Interviewer: What is the target, and where does the binder sit?

Designer: It is a transposase from Atopobiaceae, possibly just one domain. The starting design, an 84-residue helical minibinder, lies mainly along its long C-terminal helix and also touches a helix near the N-terminus. Structures and binding outcomes alike are computer predictions, not laboratory measurements.

Interviewer: Here is the target sequence: MVEKKRRAQRSYTEKFKREAAQRVVASGEPVKVCARKLDVPPTTLDRWVKRFGKALAKSSTAGGGGSDAAALERRVAELEEENAFLGRMVDYLVRKIREPH

And the starting binder: NPSSSEDYEKAFEKLKERLDKALEAGDIEEAIEIIEEMIELTEYEIKEVEKYSTNEIIAELLEERIRKLKELIKFLKEELKKSQ

Computed backbone of the complex, before any changes:
Amino acid sequence: MVEKKRRAQRSYTEKFKREAAQRVVASGEPVKVCARKLDVPPTTLDRWVKRFGKALAKSSTAGGGGSDAAALERRVAELEEENAFLGRMVDYLVRKIREPH
Amino acid sequence: NPSSSEDYEKAFEKLKERLDKALEAGDIEEAIEIIEEMIELTEYEIKEVEKYSTNEIIAELLEERIRKLKELIKFLKEELKKSQ
């Protein structure tokens, strides 16, 4: 059985890569943790952070410091959780509404 | 300026509570109206994020929210037609 690891890497846009690296820098979390949340291989995400991270860290530091970065990461996590919930809501409503005719 | 993100979160959570109640009551028309309010709130937040932030992940996540909310409205409108 052949896994599709390389196809997953090739589906990433440059915009997504830069912004994923920004999330790592802003959150301060280990790359392994962020990679799990984003469903990206850790070595791949580490490469993006090395490529983009100095410019992104400079922007974050100039903008306001560590408390602003933490607030931003919290907002990202909230939005990700809410989007996952909305995706499940359609499935729930189909079952609940269509059953009673 | 602190907490504008928190203000949007609180407003969205209140709309989610209203949506849950409308759906429990089977009030599909009210559910659609509440989802439209959720979309308008999110569009306003996107404009502020684009104006004051360089973090494109937030804007992309908010746009995804709108896309999912529009899919819910489409489903609910189809269900409303069937209940006639």

What does Arg65Phe + Leu69Val, in the binder's third helix, do?

Designer: It ranks lower than the start, with no reliable placement on the target. Arg65 forms a salt bridge with target Glu82, and Leu69 rests on target Leu86. Phenylalanine cannot make that bridge and valine has less reach, so either could be responsible.

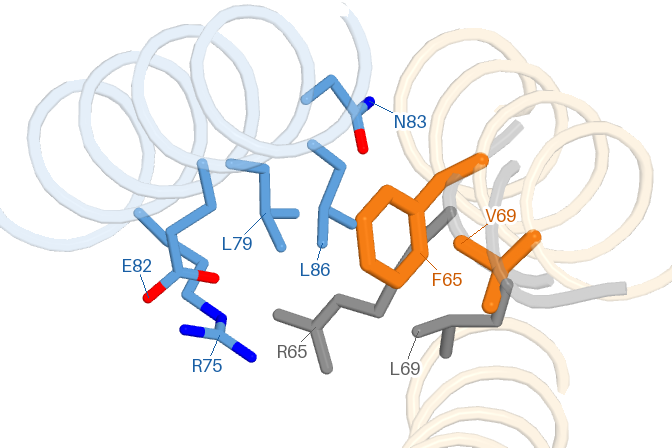
Arg65Phe + Leu69Val near target Glu82 and Leu86, with old side chains gray, new ones orange and target residues blue. In every panel, a dashed line is a polar contact in that particular model; the description keeps to bonds found in a majority of the models.

Interviewer: And Ile57Thr, early in that helix?

Designer: This also ranks lower. Ile57 lies against target Glu19, and with the smaller, polar threonine the binding position becomes uncertain. Lost nonpolar surface may contribute.

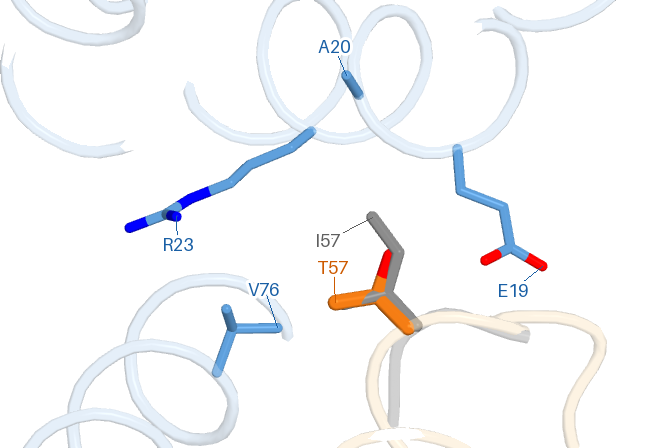
Ile57Thr beside target Glu19 and Val76.

Interviewer: What about Glu13Asn + Lys16Glu + Glu64Leu?

Designer: It ranks below the start. In the first helix, the mutations remove one negative charge near target Glu82 but add another. In the third, leucine replaces a glutamate touching target Asn83. No dependable complex emerges to tell these effects apart.

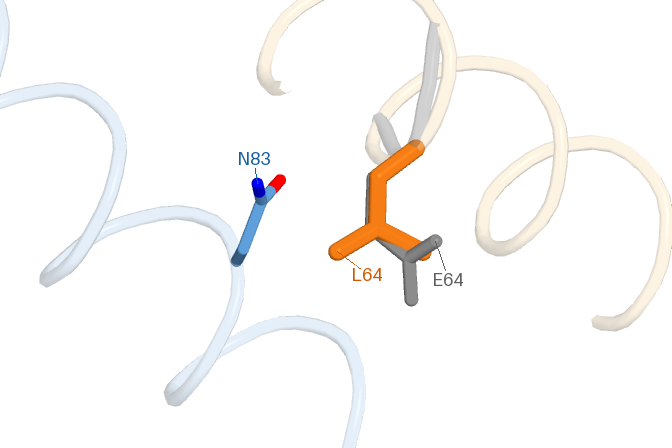
Glu64Leu beside target Asn83.

Interviewer: How does Phe12Leu + Glu56Leu + Ile57Leu fare?

Designer: Lower again, and its placement is unclear. Phe12, in the first helix, leans on target Glu82, while Glu56 grazes target Glu19 and Ile57 lies against it. Leucine removes a ring, a charge and a beta branch respectively, and any of those could matter.

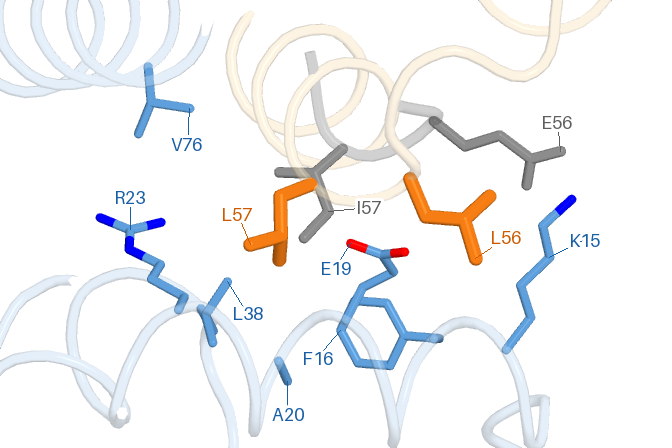
Ile57Leu + Glu56Leu near target Lys15, Phe16 and Glu19.

Interviewer: What happens with Glu60Tyr?

Designer: It ranks higher and becomes the best design so far. Glu60, in the third helix, has no stable partner. Tyrosine packs against target Tyr12 and Phe16 and hydrogen-bonds to the backbone of target Leu38 and Asp39. A ring with a polar tip seems well suited to aromatic neighbours beside available backbone.

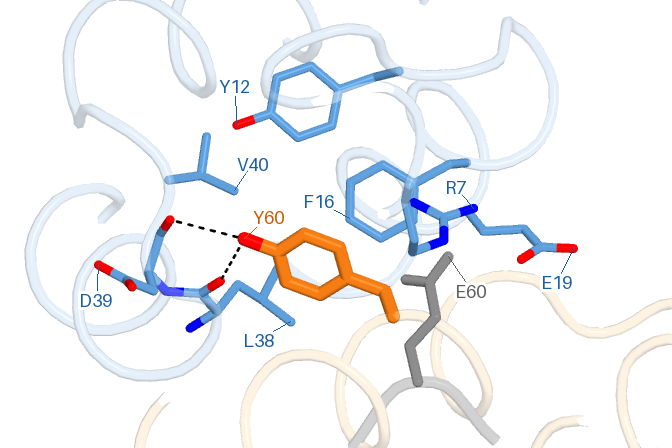
Glu60Tyr among target Tyr12, Phe16, Leu38 and Asp39.

Interviewer: With Tyr60 in place, what about Arg65Gln?

Designer: The ranking is about level, so arginine stays. Arg65 pairs with target Glu82 but also sits near the positive target Arg75. Glutamine instead makes a backbone hydrogen bond with target Asn83 and touches target Leu86. The salt bridge appears replaceable.

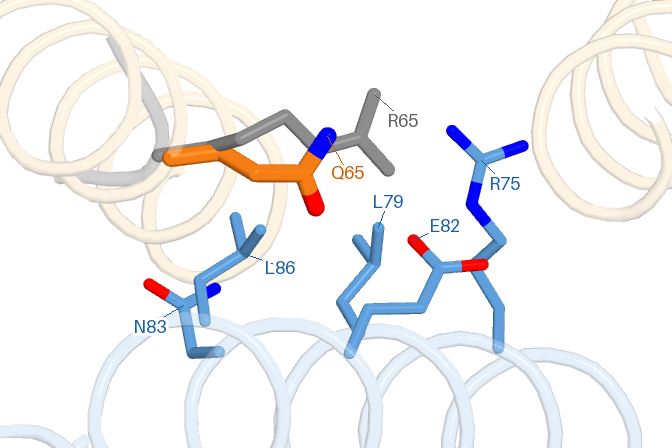
Arg65Gln near target Arg75, Glu82, Asn83 and Leu86.

Interviewer: And Phe12Leu + Ile57Met + Leu69Lys?

Designer: That ranks far lower, without a credible docking position. Ile57 now nestles against target Phe16, Glu19 and Val76, and methionine is more flexible. Leu12 shrinks the side chain at target Glu82, and Lys69 puts a charge where leucine meets target Leu86. That last mismatch is plausible, but not isolated.

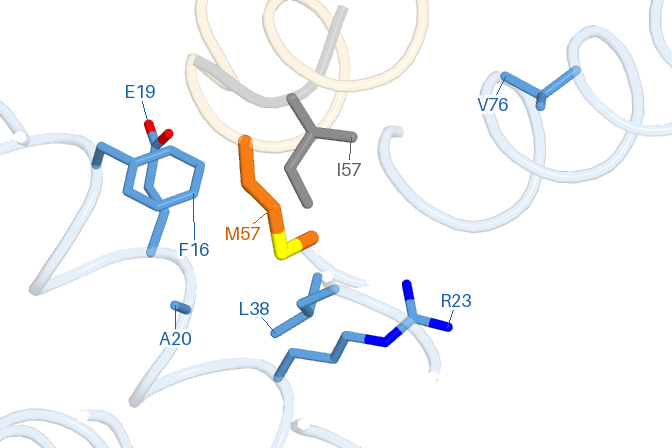
Ile57Met near target Phe16, Glu19 and Val76.

Interviewer: What does Ile57Thr do in the Tyr60 design?

Designer: It ranks far below the best design so far, and the complex is again unresolved. Threonine offers target Phe16 and Val76 less nonpolar surface, which may be costly in this background.

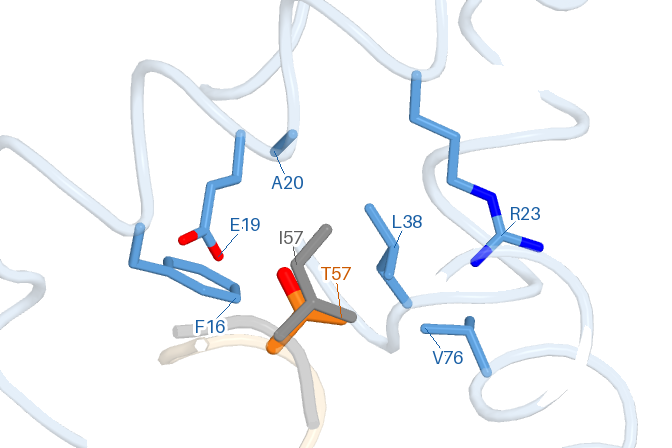
Ile57Thr near target Phe16, Glu19 and Val76.

Interviewer: And Glu9Tyr + Glu13Arg + Ile57Thr?

Designer: This ranks higher, and all three are carried forward. In the first helix, Glu9 and Glu13 face target Glu78 and Glu82, like charge against like. Tyr9 now rests on target Glu78, while Arg13 has no lasting contact. Thr57 still touches target Phe16 and Val76 and adds hydrogen bonding to target Glu19. Since threonine alone ranks lower, the gain seems to need one or both first-helix mutations, perhaps through relieved repulsion.

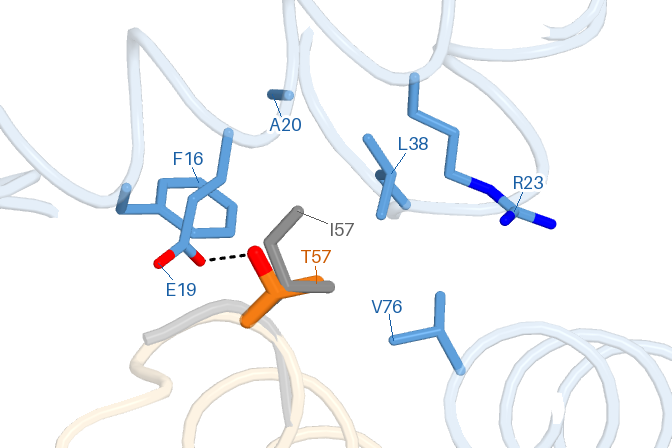
Ile57Thr with target Phe16, Glu19 and Val76.

Interviewer: What comes of Leu19Phe + Leu61Phe + Leu62Phe?

Designer: A far lower ranking, with no trustworthy arrangement. Leu19, in the first helix, only brushes target Met89. In the third, Leu61 fits against target Val76, Leu79 and Glu80, and Leu62 also meets target Leu79. Rings may crowd this patch, though the culprit is unknown.

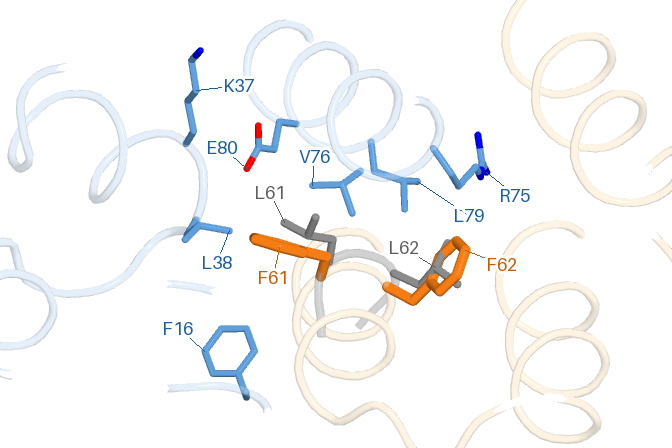
Leu61Phe + Leu62Phe near target Val76, Leu79 and Glu80.

Interviewer: How about Asp20Ile + Leu23His, in the first helix?

Designer: The pair ranks higher and gives the best design so far. Asp20 hardly reaches target Phe85, whereas isoleucine packs against it, a more natural partner for an aromatic ring. Position 23 trades target Met89 and Leu93 for target Tyr92. Elsewhere, binder Glu79 gains a salt bridge with target Lys96. Neither mutation can take sole credit.

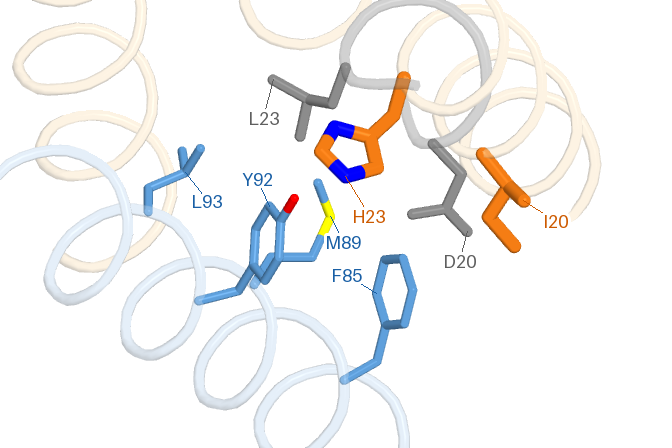
Leu23His + Asp20Ile near target Phe85, Met89, Tyr92 and Leu93.

Interviewer: What about Glu56Ile + Ile58Phe, at the start of the third helix?

Designer: It ranks far lower. Glu56 hydrogen-bonds to target Thr13 and touches target Lys15, and isoleucine does neither. Phe58 keeps target Arg75 and Leu79 and adds target Leu72 and Val76, but the binder shifts. Thr57 loses its hydrogen bonds to target Glu19, and Tyr60 leaves target Phe16. The extra packing apparently cannot repay those losses.

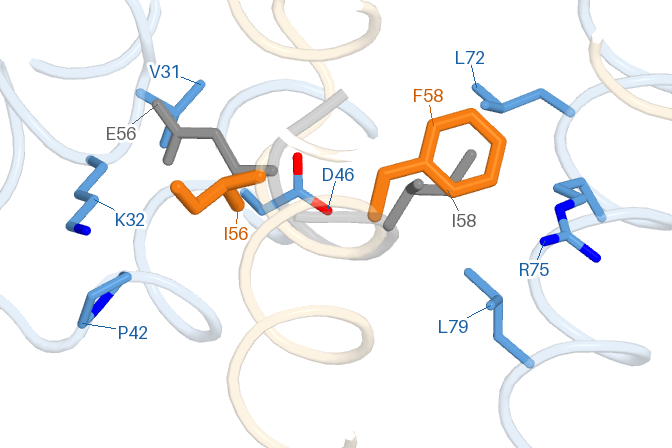
Glu56Ile + Ile58Phe, with target Val31, Lys32, Leu72, Arg75 and Leu79 drawn.

Interviewer: And Glu63Pro + Glu79Arg, further along?

Designer: This too ranks far lower. Position 63 has no regular target partner either way, but proline tends to disrupt helices. Arg79 gives up the salt bridge with target Lys96 and only skims target Leu93. The binder moves, and Glu56 loses target Thr13 and Lys15. Either mutation could cause that.

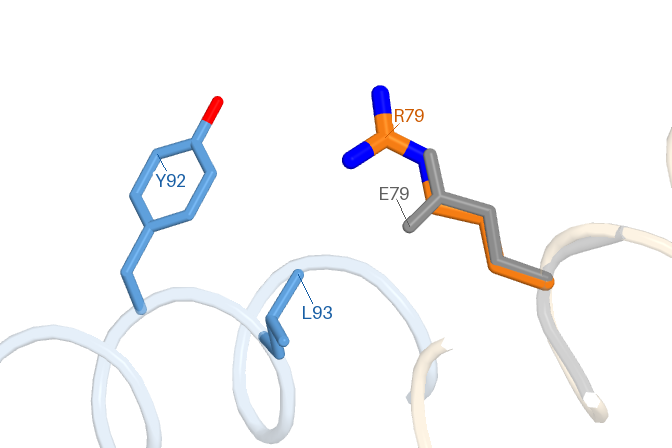
Glu79Arg near target Tyr92 and Leu93.

Interviewer: What does Leu61Val do alone?

Designer: It ranks far lower, and no convincing complex forms. Besides packing on target Val76, Leu79 and Glu80, Leu61 has a backbone hydrogen bond with target Asn83. Valine is shorter and less comfortable in a helix, so leucine's shape probably matters as well as its greasiness.

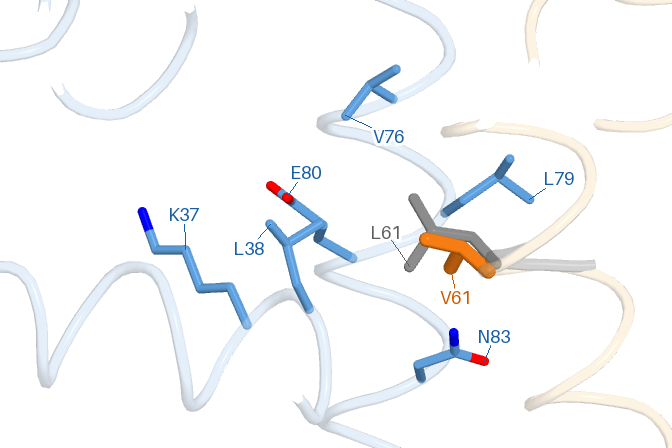
Leu61Val near target Val76, Leu79, Glu80 and Asn83.

Interviewer: How does Ala31Gln + Phe75Leu compare?

Designer: It ranks higher, and both mutations are kept. In the second helix, Gln31 just reaches target Met89, where alanine has no steady contact. In the third, Leu75 keeps the phenylalanine's partners, target Leu93, Val94 and Ile97, and adds target Val90. Leucine may fit this aliphatic surface better, though its effect is not separated from glutamine's.

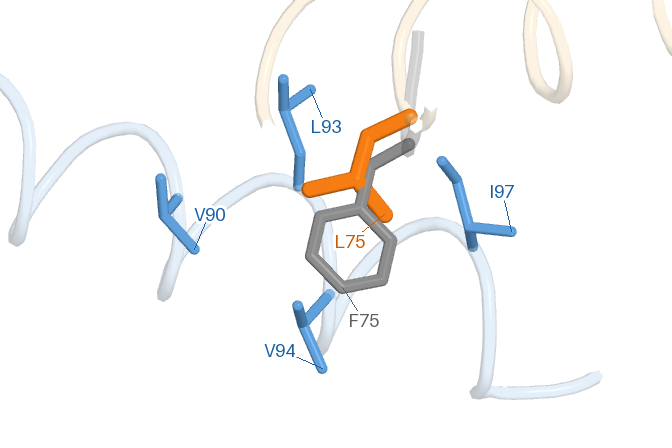
Phe75Leu against target Val90, Leu93, Val94 and Ile97.

Interviewer: And Asn55Asp + Glu56Lys + Lys82Met?

Designer: It ranks about the same and is not adopted. Position 55, in a loop, stays marginal. Lys56 loses the glutamate's contacts with target Thr13, Lys15, Phe16 and Glu19, and Met82, near the binder's end, drops a hydrogen bond to the backbone of target Ile97. The binder shifts, and new contacts with target Val76 and Asn83 may compensate.

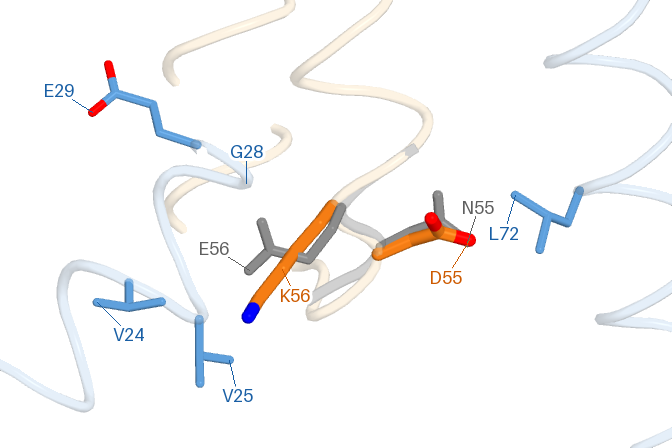
Glu56Lys + Asn55Asp, with target Val24, Val25, Glu29 and Leu72 drawn.

Interviewer: What about Asn55Asp by itself?

Designer: The ranking hardly moves, so asparagine stays. Asn55 lightly touches target Lys15, Glu19 and Leu72, and aspartate retains only the last. Thr57 loses its hydrogen bonds to target Glu19 while Arg65 gains a backbone one with target Asn83, suggesting an even trade.

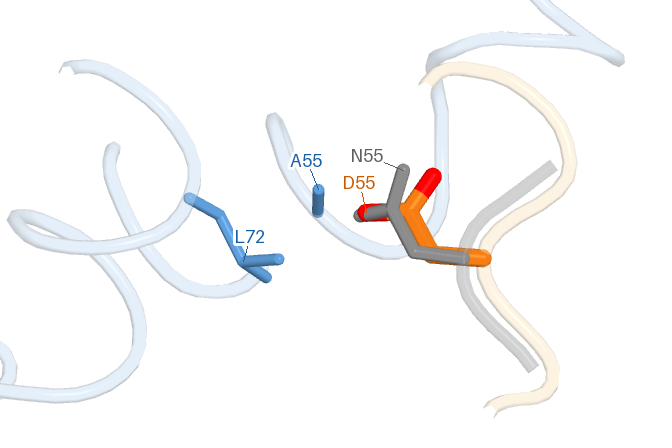
Asn55Asp with target Ala55 and Leu72.

Interviewer: And Leu72Met, in the binder's third helix?

Designer: It ranks much the same, and leucine remains. Methionine keeps target Met89 and Val90 and extends to target Leu93, but binder Leu75 loses target Val90, among other small rearrangements. Either flexible nonpolar side chain seems acceptable.

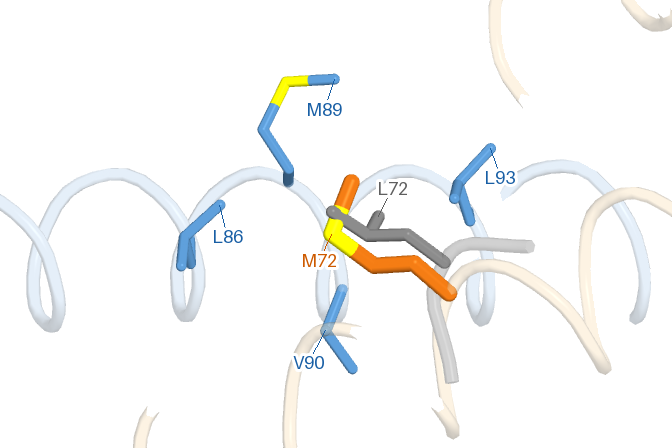
Leu72Met near target Met89, Val90 and Leu93.

Interviewer: Which design is best overall?

Designer: The one carrying Glu9Tyr + Glu13Arg + Asp20Ile + Leu23His + Ala31Gln + Ile57Thr + Glu60Tyr + Phe75Leu. It ranks far higher than the start, with a confidently predicted interface.

Its sequence is: NPSSSEDYYKAFRKLKERLIKAHEAGDIEEQIEIIEEMIELTEYEIKEVEKYSTNETIAYLLEERIRKLKELIKLLKEELKKSQ

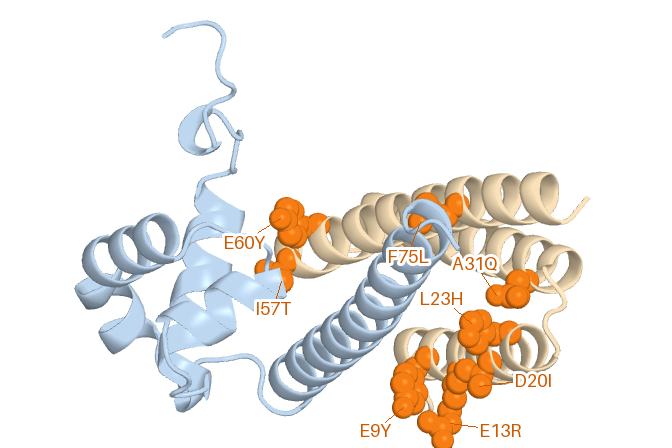
The final complex, with the target pale blue, the binder pale orange and side chains that differ from the start as orange spheres.

Interviewer: So what does this target want from a binder?

Designer: The predictions favor a nonpolar stripe along the target's long helix, from Val76 to Ile97. The binder's third helix supplies it through Ile58 and leucines at 61, 62, 69, 72, 75 and 76. Leucine looks especially important at 61, while 72 accepts methionine. Tyr60 gives the clearest single gain, pairing a ring against target Phe16 with hydrogen bonds to nearby backbone.

On the binder's first helix, they favor removing acids that face target Glu78 and Glu82, and placing isoleucine at 20 and histidine at 23 against target Phe85 and Tyr92, though these gains come in combinations. Binder Glu45 and Glu79 complement target Arg75 and Lys96.

They disfavor valine at 61, and threonine at 57 without the accompanying first-helix mutations. Designs with added rings at 58, 61 or 62, a shortened or charged side chain at 69, or a mid-helix proline plus arginine at 79 also rank lower, but each involves several mutations, so those warnings are less certain.